A tyrosine on a surface loop lay at the heart of this binding site, met by all three of a nanobody's complementarity-determining regions (CDRs). It belonged to the target, a RelE/ParE family toxin from a type II toxin-antitoxin system of an unclassified Bradyrhizobium. The structures and binding outcomes described here were all computed predictions, not measurements.

Target sequence: MMVEYAASARRDLEGIAAYYRIASGAEVAKLASEHLRHVIDLIAKNPRIGRVVAGRPQVRAFVVPNYPYKLFYRERDNATEILRIYHTSRRPF

Starting nanobody: QVKLEESGGGSVQTGGSLRLTCAASGRTSSIFVVGWFRQAPGKEREFVSGIRLRGGIAGYADSVKGRFTISRDNAKNTVDLQMNSLKPEDTAIYYCAAATVFRGFRSEGNYDYWGQGTQVTVSS

Here is the predicted structure of the unmutated complex.
Amino acid sequence: MMVEYAASARRDLEGIAAYYRIASGAEVAKLASEHLRHVIDLIAKNPRIGRVVAGRPQVRAFVVPNYPYKLFYRERDNATEILRIYHTSRRPF
Amino acid sequence: QVKLEESGGGSVQTGGSLRLTCAASGRTSSIFVVGWFRQAPGKEREFVSGIRLRGGIAGYADSVKGRFTISRDNAKNTVDLQMNSLKPEDTAIYYCAAATVFRGFRSEGNYDYWGQGTQVTVSS
Repeated sequence: MMVEYAASARRDLEGIAAYYRIASGAEVAKLASEHLRHVIDLIAKNPRIGRVVAGRPQVRAFVVPNYPYKLFYRERDNATEILRIYHTSRRPF
Repeated sequence: QVKLEESGGGSVQTGGSLRLTCAASGRTSSIFVVGWFRQAPGKEREFVSGIRLRGGIAGYADSVKGRFTISRDNAKNTVDLQMNSLKPEDTAIYYCAAATVFRGFRSEGNYDYWGQGTQVTVSS
């Protein structure tokens, strides 16, 4: 049930918080960070919730509800490692 | 699908108040954010106010802070914009917009569903 973050995942989290702080203010950024943390906790408790990534059988992806992000993670012996947090693509209008 | 319908527009004198309502129907349980935008004649559509439906956090354009208040009514599936101390500069068509994914309040591109608009006219 331990959660570990790759260095790139920590930078991804910081970038997301910075984006929402600039776009919508500090309170909104705090709520976005809290939401991401809650989803990561859910993954740690239920590591098979994400779909296996094609071509990377040890890596899973989970779409974050209500935010435009996808979490990439893998299971280690005693931890869930968060690898990346990527923005989902926007569709053209 | 989600449908949005604005109501409450009309004419009022400077200093007056109006309350706009955005009513959502269809698959409304997936809506996470609602915004209000406005378009005055000859201008681009601009952000007015927005609200996250979970937690109720609201944002406002600087031009309306302190005069406009956005609120939600989960029981009625509505979002209201109370507009006080209205000025002629507030004259515009007001549009309600909604999305299931929160990308920030301010950009039109962040919203997937739009109402048809309601006219607000503030006379001197």

Residues are numbered sequentially along each chain, not by an antibody scheme. The site combined the target's Asn66, Tyr67 and Pro68 loop with a largely helical stretch from Tyr19 to Leu31. The binder's Phe32 in CDR1 and Val101 in CDR3 rested on that loop, while Arg52 and Ile57 in CDR2 lay against target Leu31, with Arg52 also hydrogen-bonding to Tyr67. Each round mutated the reference, meaning the best design up to that point.

## Round 1: G109M

Binder Gly109, in CDR3, had no lasting contact with the target. The G109M variant was predicted to bind about as well as the reference and was not kept. Methionine found no steady partner either, so its hydrophobic side chain probably had little to bury itself against.

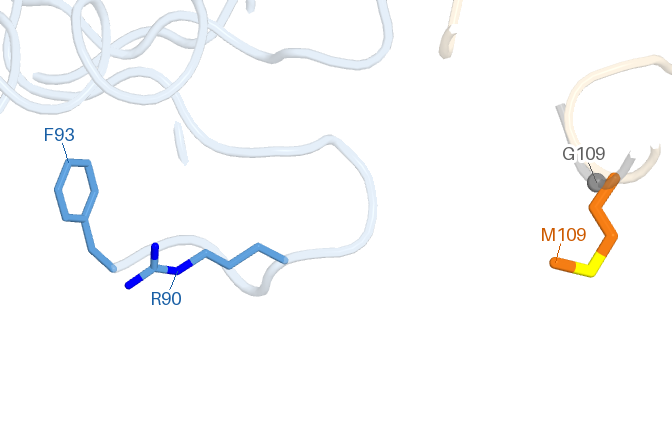
G109M, with the old residue in gray, the new side chain in orange and target Arg90 and Phe93 in blue. Throughout, dashed lines are the polar contacts of just the one model drawn; the text goes by what most predictions agree on, which may be fewer bonds.

## Round 2: F102Y

Binder Phe102, in CDR3, nestled against target Tyr20, Val28 and Tyr67, with backbone hydrogen bonds to Tyr20 and Asn66. The prediction marked F102Y as affinity-reducing, and phenylalanine stayed. The variant could not be placed reliably on the target. Its added hydroxyl may have been too bulky or too polar for this hydrophobic nook.

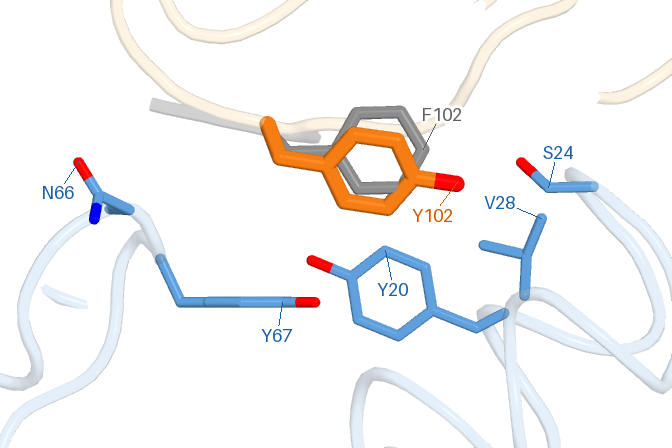
F102Y among target Tyr20, Ser24, Val28, Asn66 and Tyr67.

## Round 3: F32H

The ring of binder Phe32 lay against target Asn66 and Tyr67. I'd call F32H a loser for predicted binding, and it was dropped. No trustworthy arrangement of the complex emerged. Histidine is aromatic but smaller and more polar, and it may have covered Tyr67 less well.

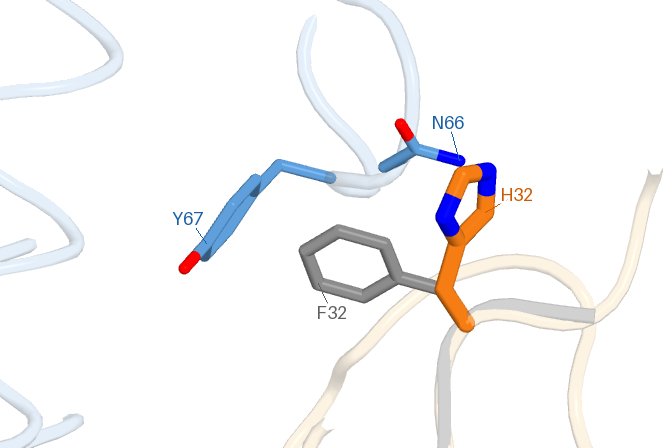
F32H laid onto the earlier design's pose, beside target Asn66 and Tyr67.

## Round 4: F105L

Binder Phe105, in CDR3, made a backbone hydrogen bond to target Ser24. In modelled binding, the F105L variant was essentially no different from the reference, which stood. Leucine kept the bond, as one would expect if it depended little on the side chain.

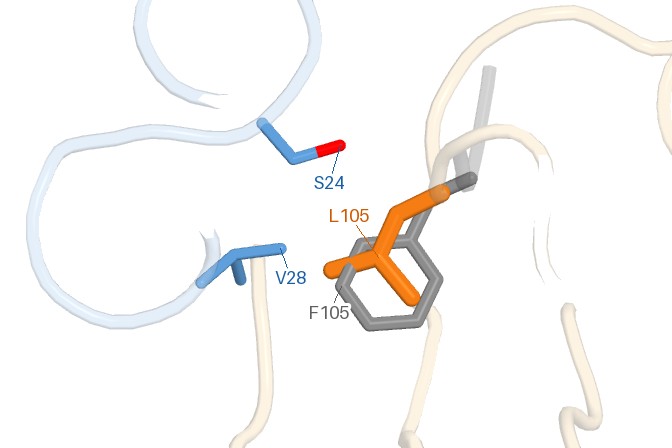
F105L near target Ser24 and Val28.

## Round 5: T100K

Binder Thr100, also in CDR3, formed a backbone hydrogen bond to target Asn66. The computed verdict on T100K was affinity-neutral, so threonine remained. Lysine preserved the bond and added nothing, suggesting that its long, positively charged side chain found no partner.

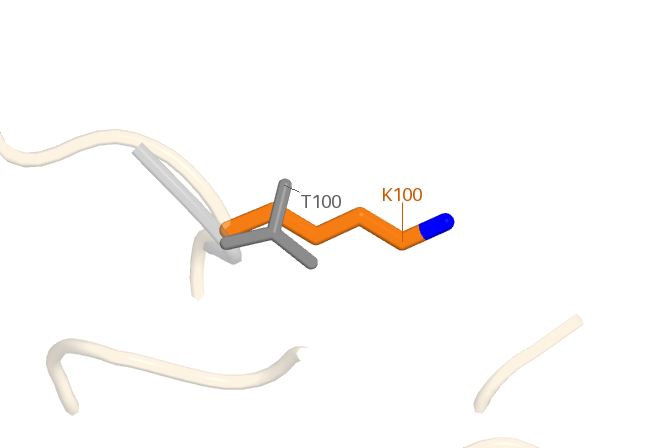
T100K, with no target residue close enough to be drawn.

## Round 6: F102W/R106V

Binder Phe102 sat among target Tyr20, Val28 and Tyr67, while Arg106, further along CDR3, only grazed target Ala23. I'd count F102W/R106V as a loss for predicted binding, and neither mutation was kept. The variant's position on the target was uncertain. Tryptophan may have overfilled the space, but its effect could not be separated from that of valine.

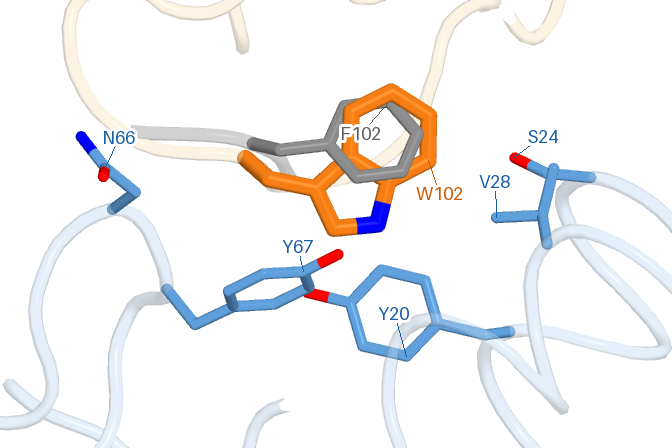
F102W laid onto the earlier design's pose, with target Tyr20, Val28, Asn66 and Tyr67.

## Round 7: F32N/F102L

Binder Phe32 and Phe102 both leaned on target Tyr67. The F32N/F102L variant was predicted to be a weaker binder than the reference and was set aside. It gave no dependable picture of the interface. Polar asparagine may have been a poor substitute for the ring at position 32, though this round alone could not assign blame.

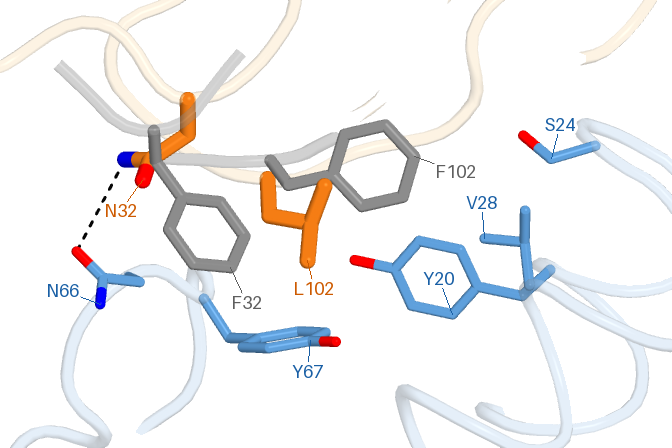
F32N/F102L with target Tyr20, Ser24, Val28, Asn66 and Tyr67.

## Round 8: F32V

Here binder Phe32, which covered target Asn66 and Tyr67, gave way to a small aliphatic residue. F32V came out as affinity-reducing in the prediction and was discarded. Its contacts could not be read with confidence. Hydrophobicity alone was apparently not enough, and the position probably needed the ring's reach as well.

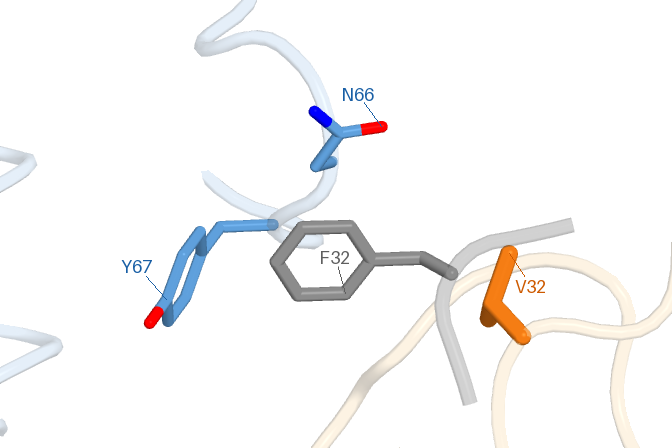
F32V beside target Asn66 and Tyr67.

## Round 9: G109R

Binder Gly109, with no steady partner on the target, now became a charged residue. I'd call G109R neutral for predicted binding, and the reference was unchanged. Arginine merely brushed target Phe93. Together with the methionine result, this suggested a position on the fringe of the interface.

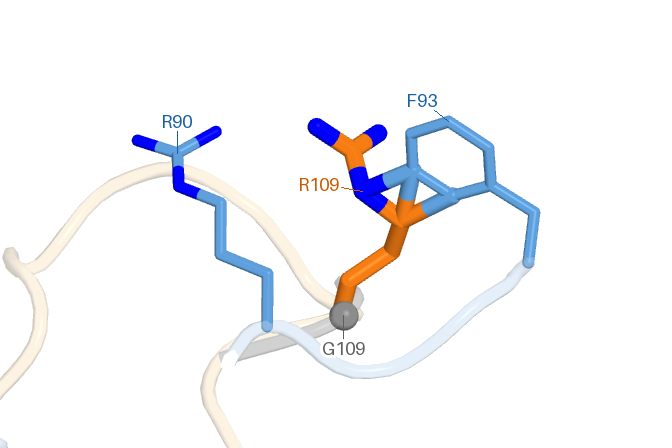
G109R near target Arg90 and Phe93.

## Round 10: F32H/F102I

These mutations replaced binder Phe32, on target Asn66 and Tyr67, and binder Phe102, on Tyr20, Val28 and Tyr67. The F32H/F102I variant was modelled as a weaker binder and was not adopted. No clear binding geometry emerged. F32H had already been unfavorable alone, so the pair revealed little about isoleucine.

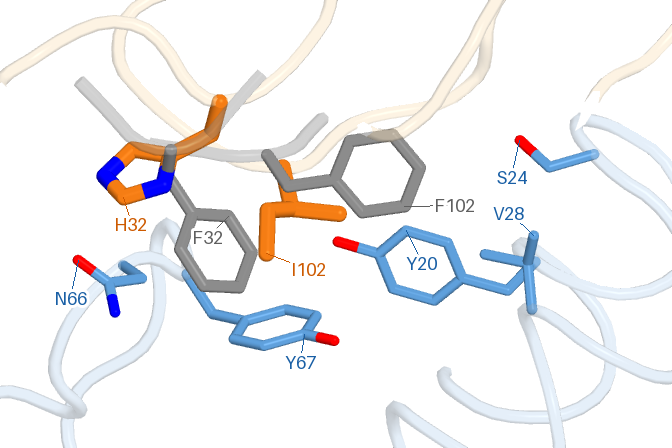
F32H/F102I with target Tyr20, Ser24, Val28, Asn66 and Tyr67.

## Round 11: G104V

Binder Gly104, in CDR3, made only glancing contact with target Tyr20 and Ser24. The prediction labelled G104V affinity-reducing, and glycine stayed. The variant could not be positioned with any certainty. Valine may have crowded the target, or resisted a backbone turn that glycine makes easily.

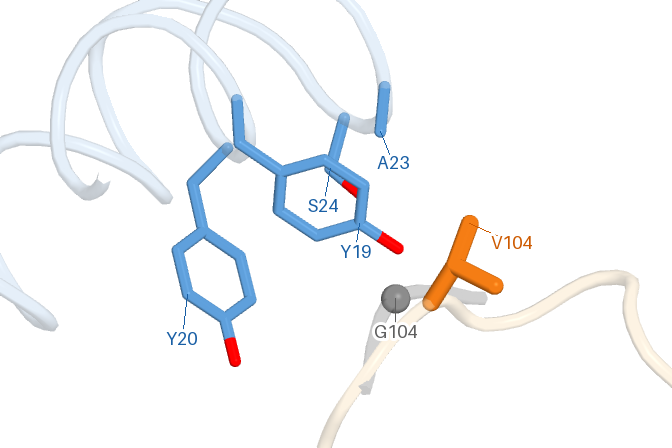
G104V beside target Tyr19, Tyr20, Ala23 and Ser24.

## Round 12: F102L

Binder Phe102, whose ring touched target Tyr20, Val28 and Tyr67, was changed to leucine with Phe32 left in place. I'd call F102L a winner for predicted binding, and it became the reference.

Leucine kept the backbone hydrogen bonds to Tyr20 and Asn66 and still pressed on Tyr67, though no longer on Tyr20 or Val28. Meanwhile, binder Phe105 settled against target Ser24. The smaller hydrophobic side chain may have let CDR3 seat more comfortably. In hindsight, the loss in round 7 pointed to F32N.

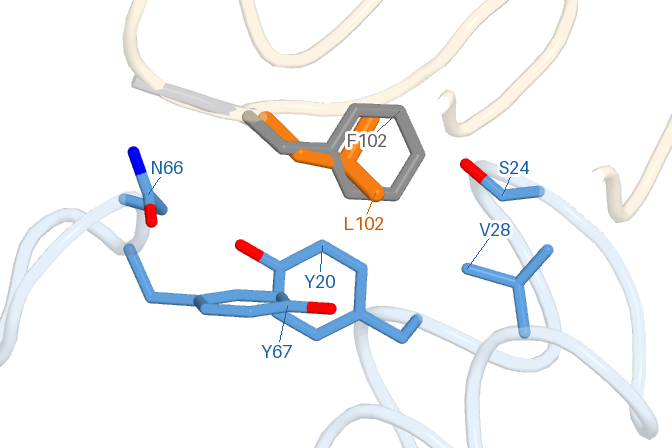
F102L among target Tyr20, Ser24, Val28, Asn66 and Tyr67.

## Round 13: R106F

Binder Arg106 scarcely reached target Ala23. The R106F variant was predicted to be a stronger binder than the reference, and the mutation was carried forward with F102L.

Phenylalanine lay across target Ile22, Ala23 and Ser24, and both it and binder Phe105 gained main-chain hydrogen bonds to the backbone of Ala23. This largely nonpolar helix end probably suited a flat hydrophobic ring better than a charged side chain, and the packing may have drawn the backbones together.

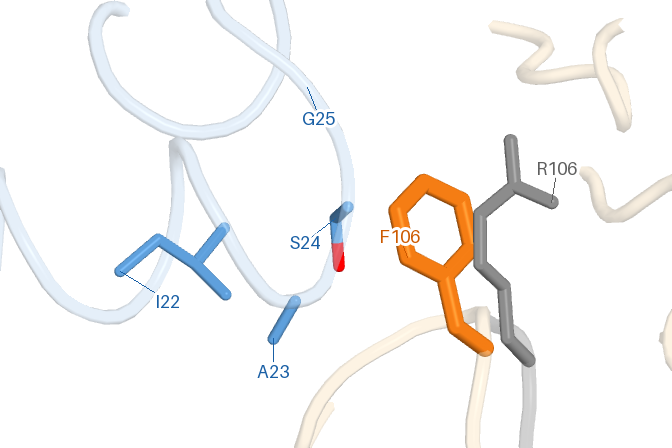
R106F with target Ile22, Ala23, Ser24 and Gly25.

## Round 14: F105N

By now binder Phe105 rested on target Ser24 and Val28, with backbone hydrogen bonds to Ala23 and Ser24. The computed verdict on F105N was strongly affinity-reducing, and it was rejected. No reliable complex was obtained. A short polar amide was probably unable to replace the hydrophobic cover over Val28.

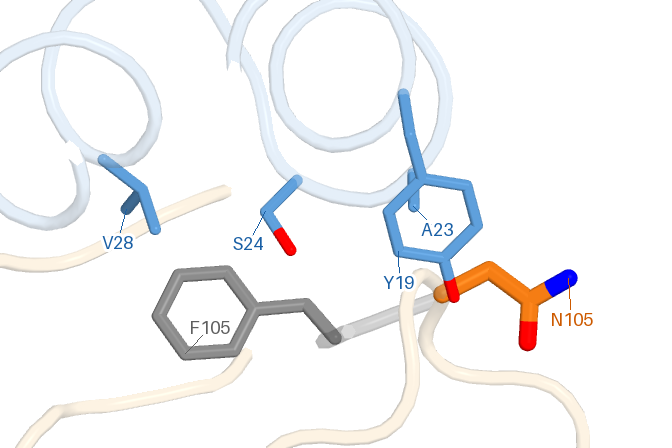
F105N laid onto the earlier design's pose, with target Tyr19, Ala23, Ser24 and Val28.

## Round 15: I57V/L102I

Binder Ile57, in CDR2, touched target Glu27 and Leu31, while binder Leu102 lay against Tyr67 and hydrogen-bonded to Tyr20 and Asn66. I'd judge I57V/L102I a heavy loss for predicted binding, and the reference held. The variant's placement was too doubtful to show contacts. Shortening residue 57 or moving the branch point of residue 102 could each have disturbed the fit.

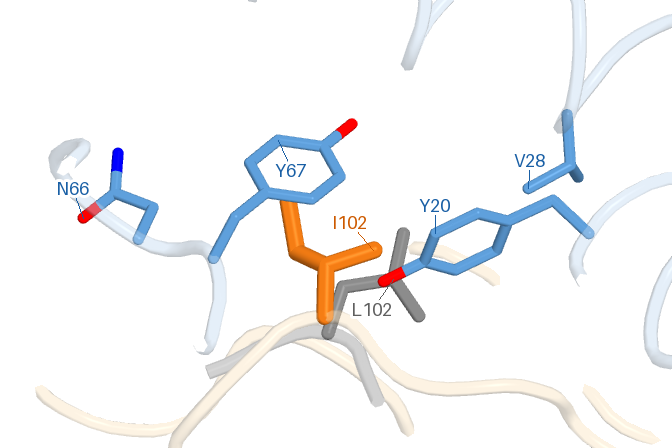
L102I with target Tyr20, Val28, Asn66 and Tyr67.

## Round 16: T100E/F105L

Binder Thr100 had its backbone hydrogen bond to target Asn66. Binder Phe105 bonded to target Ala23 and Ser24 and covered Ser24 and Val28. The T100E/F105L variant was predicted to be a far stronger binder and became the reference.

Glutamate and leucine made the same contacts as their predecessors, so the contacts did not explain the gain. A negative charge at 100 or a snugger fit at 105 might have helped. F105L had been neutral in round 4, but that was before its neighbors at 102 and 106 changed, so neither mutation could be given the credit.

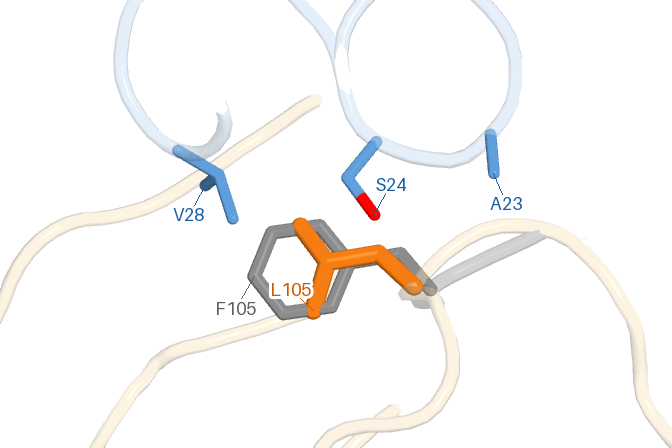
F105L beside target Ala23, Ser24 and Val28.

## Round 17: L102I

Binder Leu102, resting on target Tyr67 and bonded to Tyr20 and Asn66, was swapped for its isomer with nothing else altered. The prediction marked L102I as sharply affinity-reducing, and leucine stayed.

Isoleucine kept the local contacts, but others gave way. Binder Phe32 came off target Tyr67, Val101 came off Asn66, and Glu100 lost its backbone hydrogen bond to Asn66. Isoleucine branches right beside the backbone, which may have shifted CDR3 and loosened the binder's hold on the target loop.

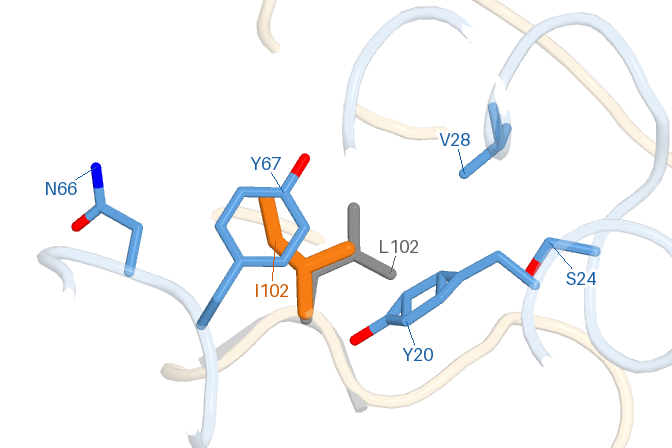
L102I among target Tyr20, Ser24, Val28, Asn66 and Tyr67.

## Round 18: R103G

Binder Arg103, in CDR3, lay along target Pro68 and made a backbone hydrogen bond to Tyr19. I'd call R103G a loser by a wide margin for predicted binding, and it was not kept. Glycine retained the Tyr19 bond but lost the Pro68 contact, and binder Glu100 lost its bond to target Asn66. Removing the side chain probably cost both packing and loop rigidity.

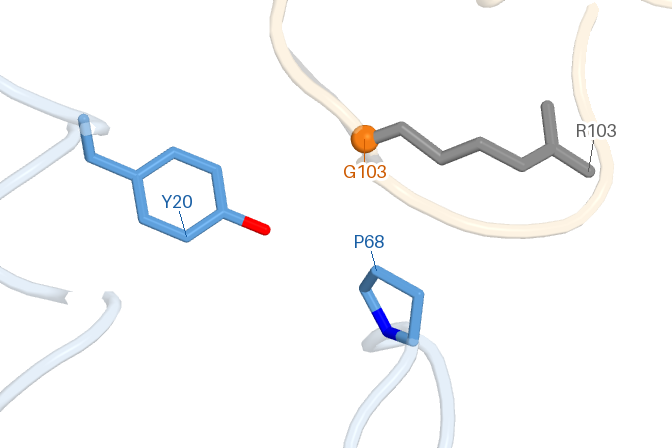
R103G near target Tyr20 and Pro68.

## The final design

The best design overall was the reference from round 16, carrying T100E/F102L/F105L/R106F. It was predicted to bind far better than the starting nanobody, and its interface was modelled with confidence.

Final sequence: QVKLEESGGGSVQTGGSLRLTCAASGRTSSIFVVGWFRQAPGKEREFVSGIRLRGGIAGYADSVKGRFTISRDNAKNTVDLQMNSLKPEDTAIYYCAAAEVLRGLFSEGNYDYWGQGTQVTVSS

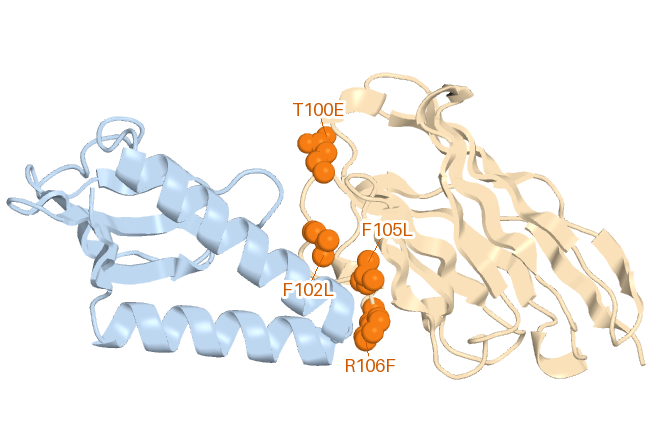
The whole final complex, with the target in pale blue, the binder in pale orange and the side chains that differ from the start as orange spheres.

## What this target wants from a binder

The predictions favored a CDR3 held by backbone hydrogen bonds to target Tyr19, Tyr20, Ala23, Ser24 and Asn66, with well-fitted hydrophobic side chains alongside. At binder position 102 they preferred leucine against Tyr67, ahead of phenylalanine. They also favored phenylalanine at 32 over Asn66 and Tyr67, phenylalanine at 106 over Ile22 to Ser24, arginine at 103 along Pro68, and glycine at 104.

Position 105 suited a hydrophobic residue near target Val28, and leucine there with glutamate at 100 was the best pairing tried. Binder Arg52, Ile57 and Val101 also contributed contacts but were never mutated alone, while changes at 109 made little difference.

The predictions argued against smaller or more polar residues at 32, tyrosine or isoleucine at 102 (and possibly tryptophan), loss of the side chain at 103, valine's bulk at 104, and polar asparagine at 105.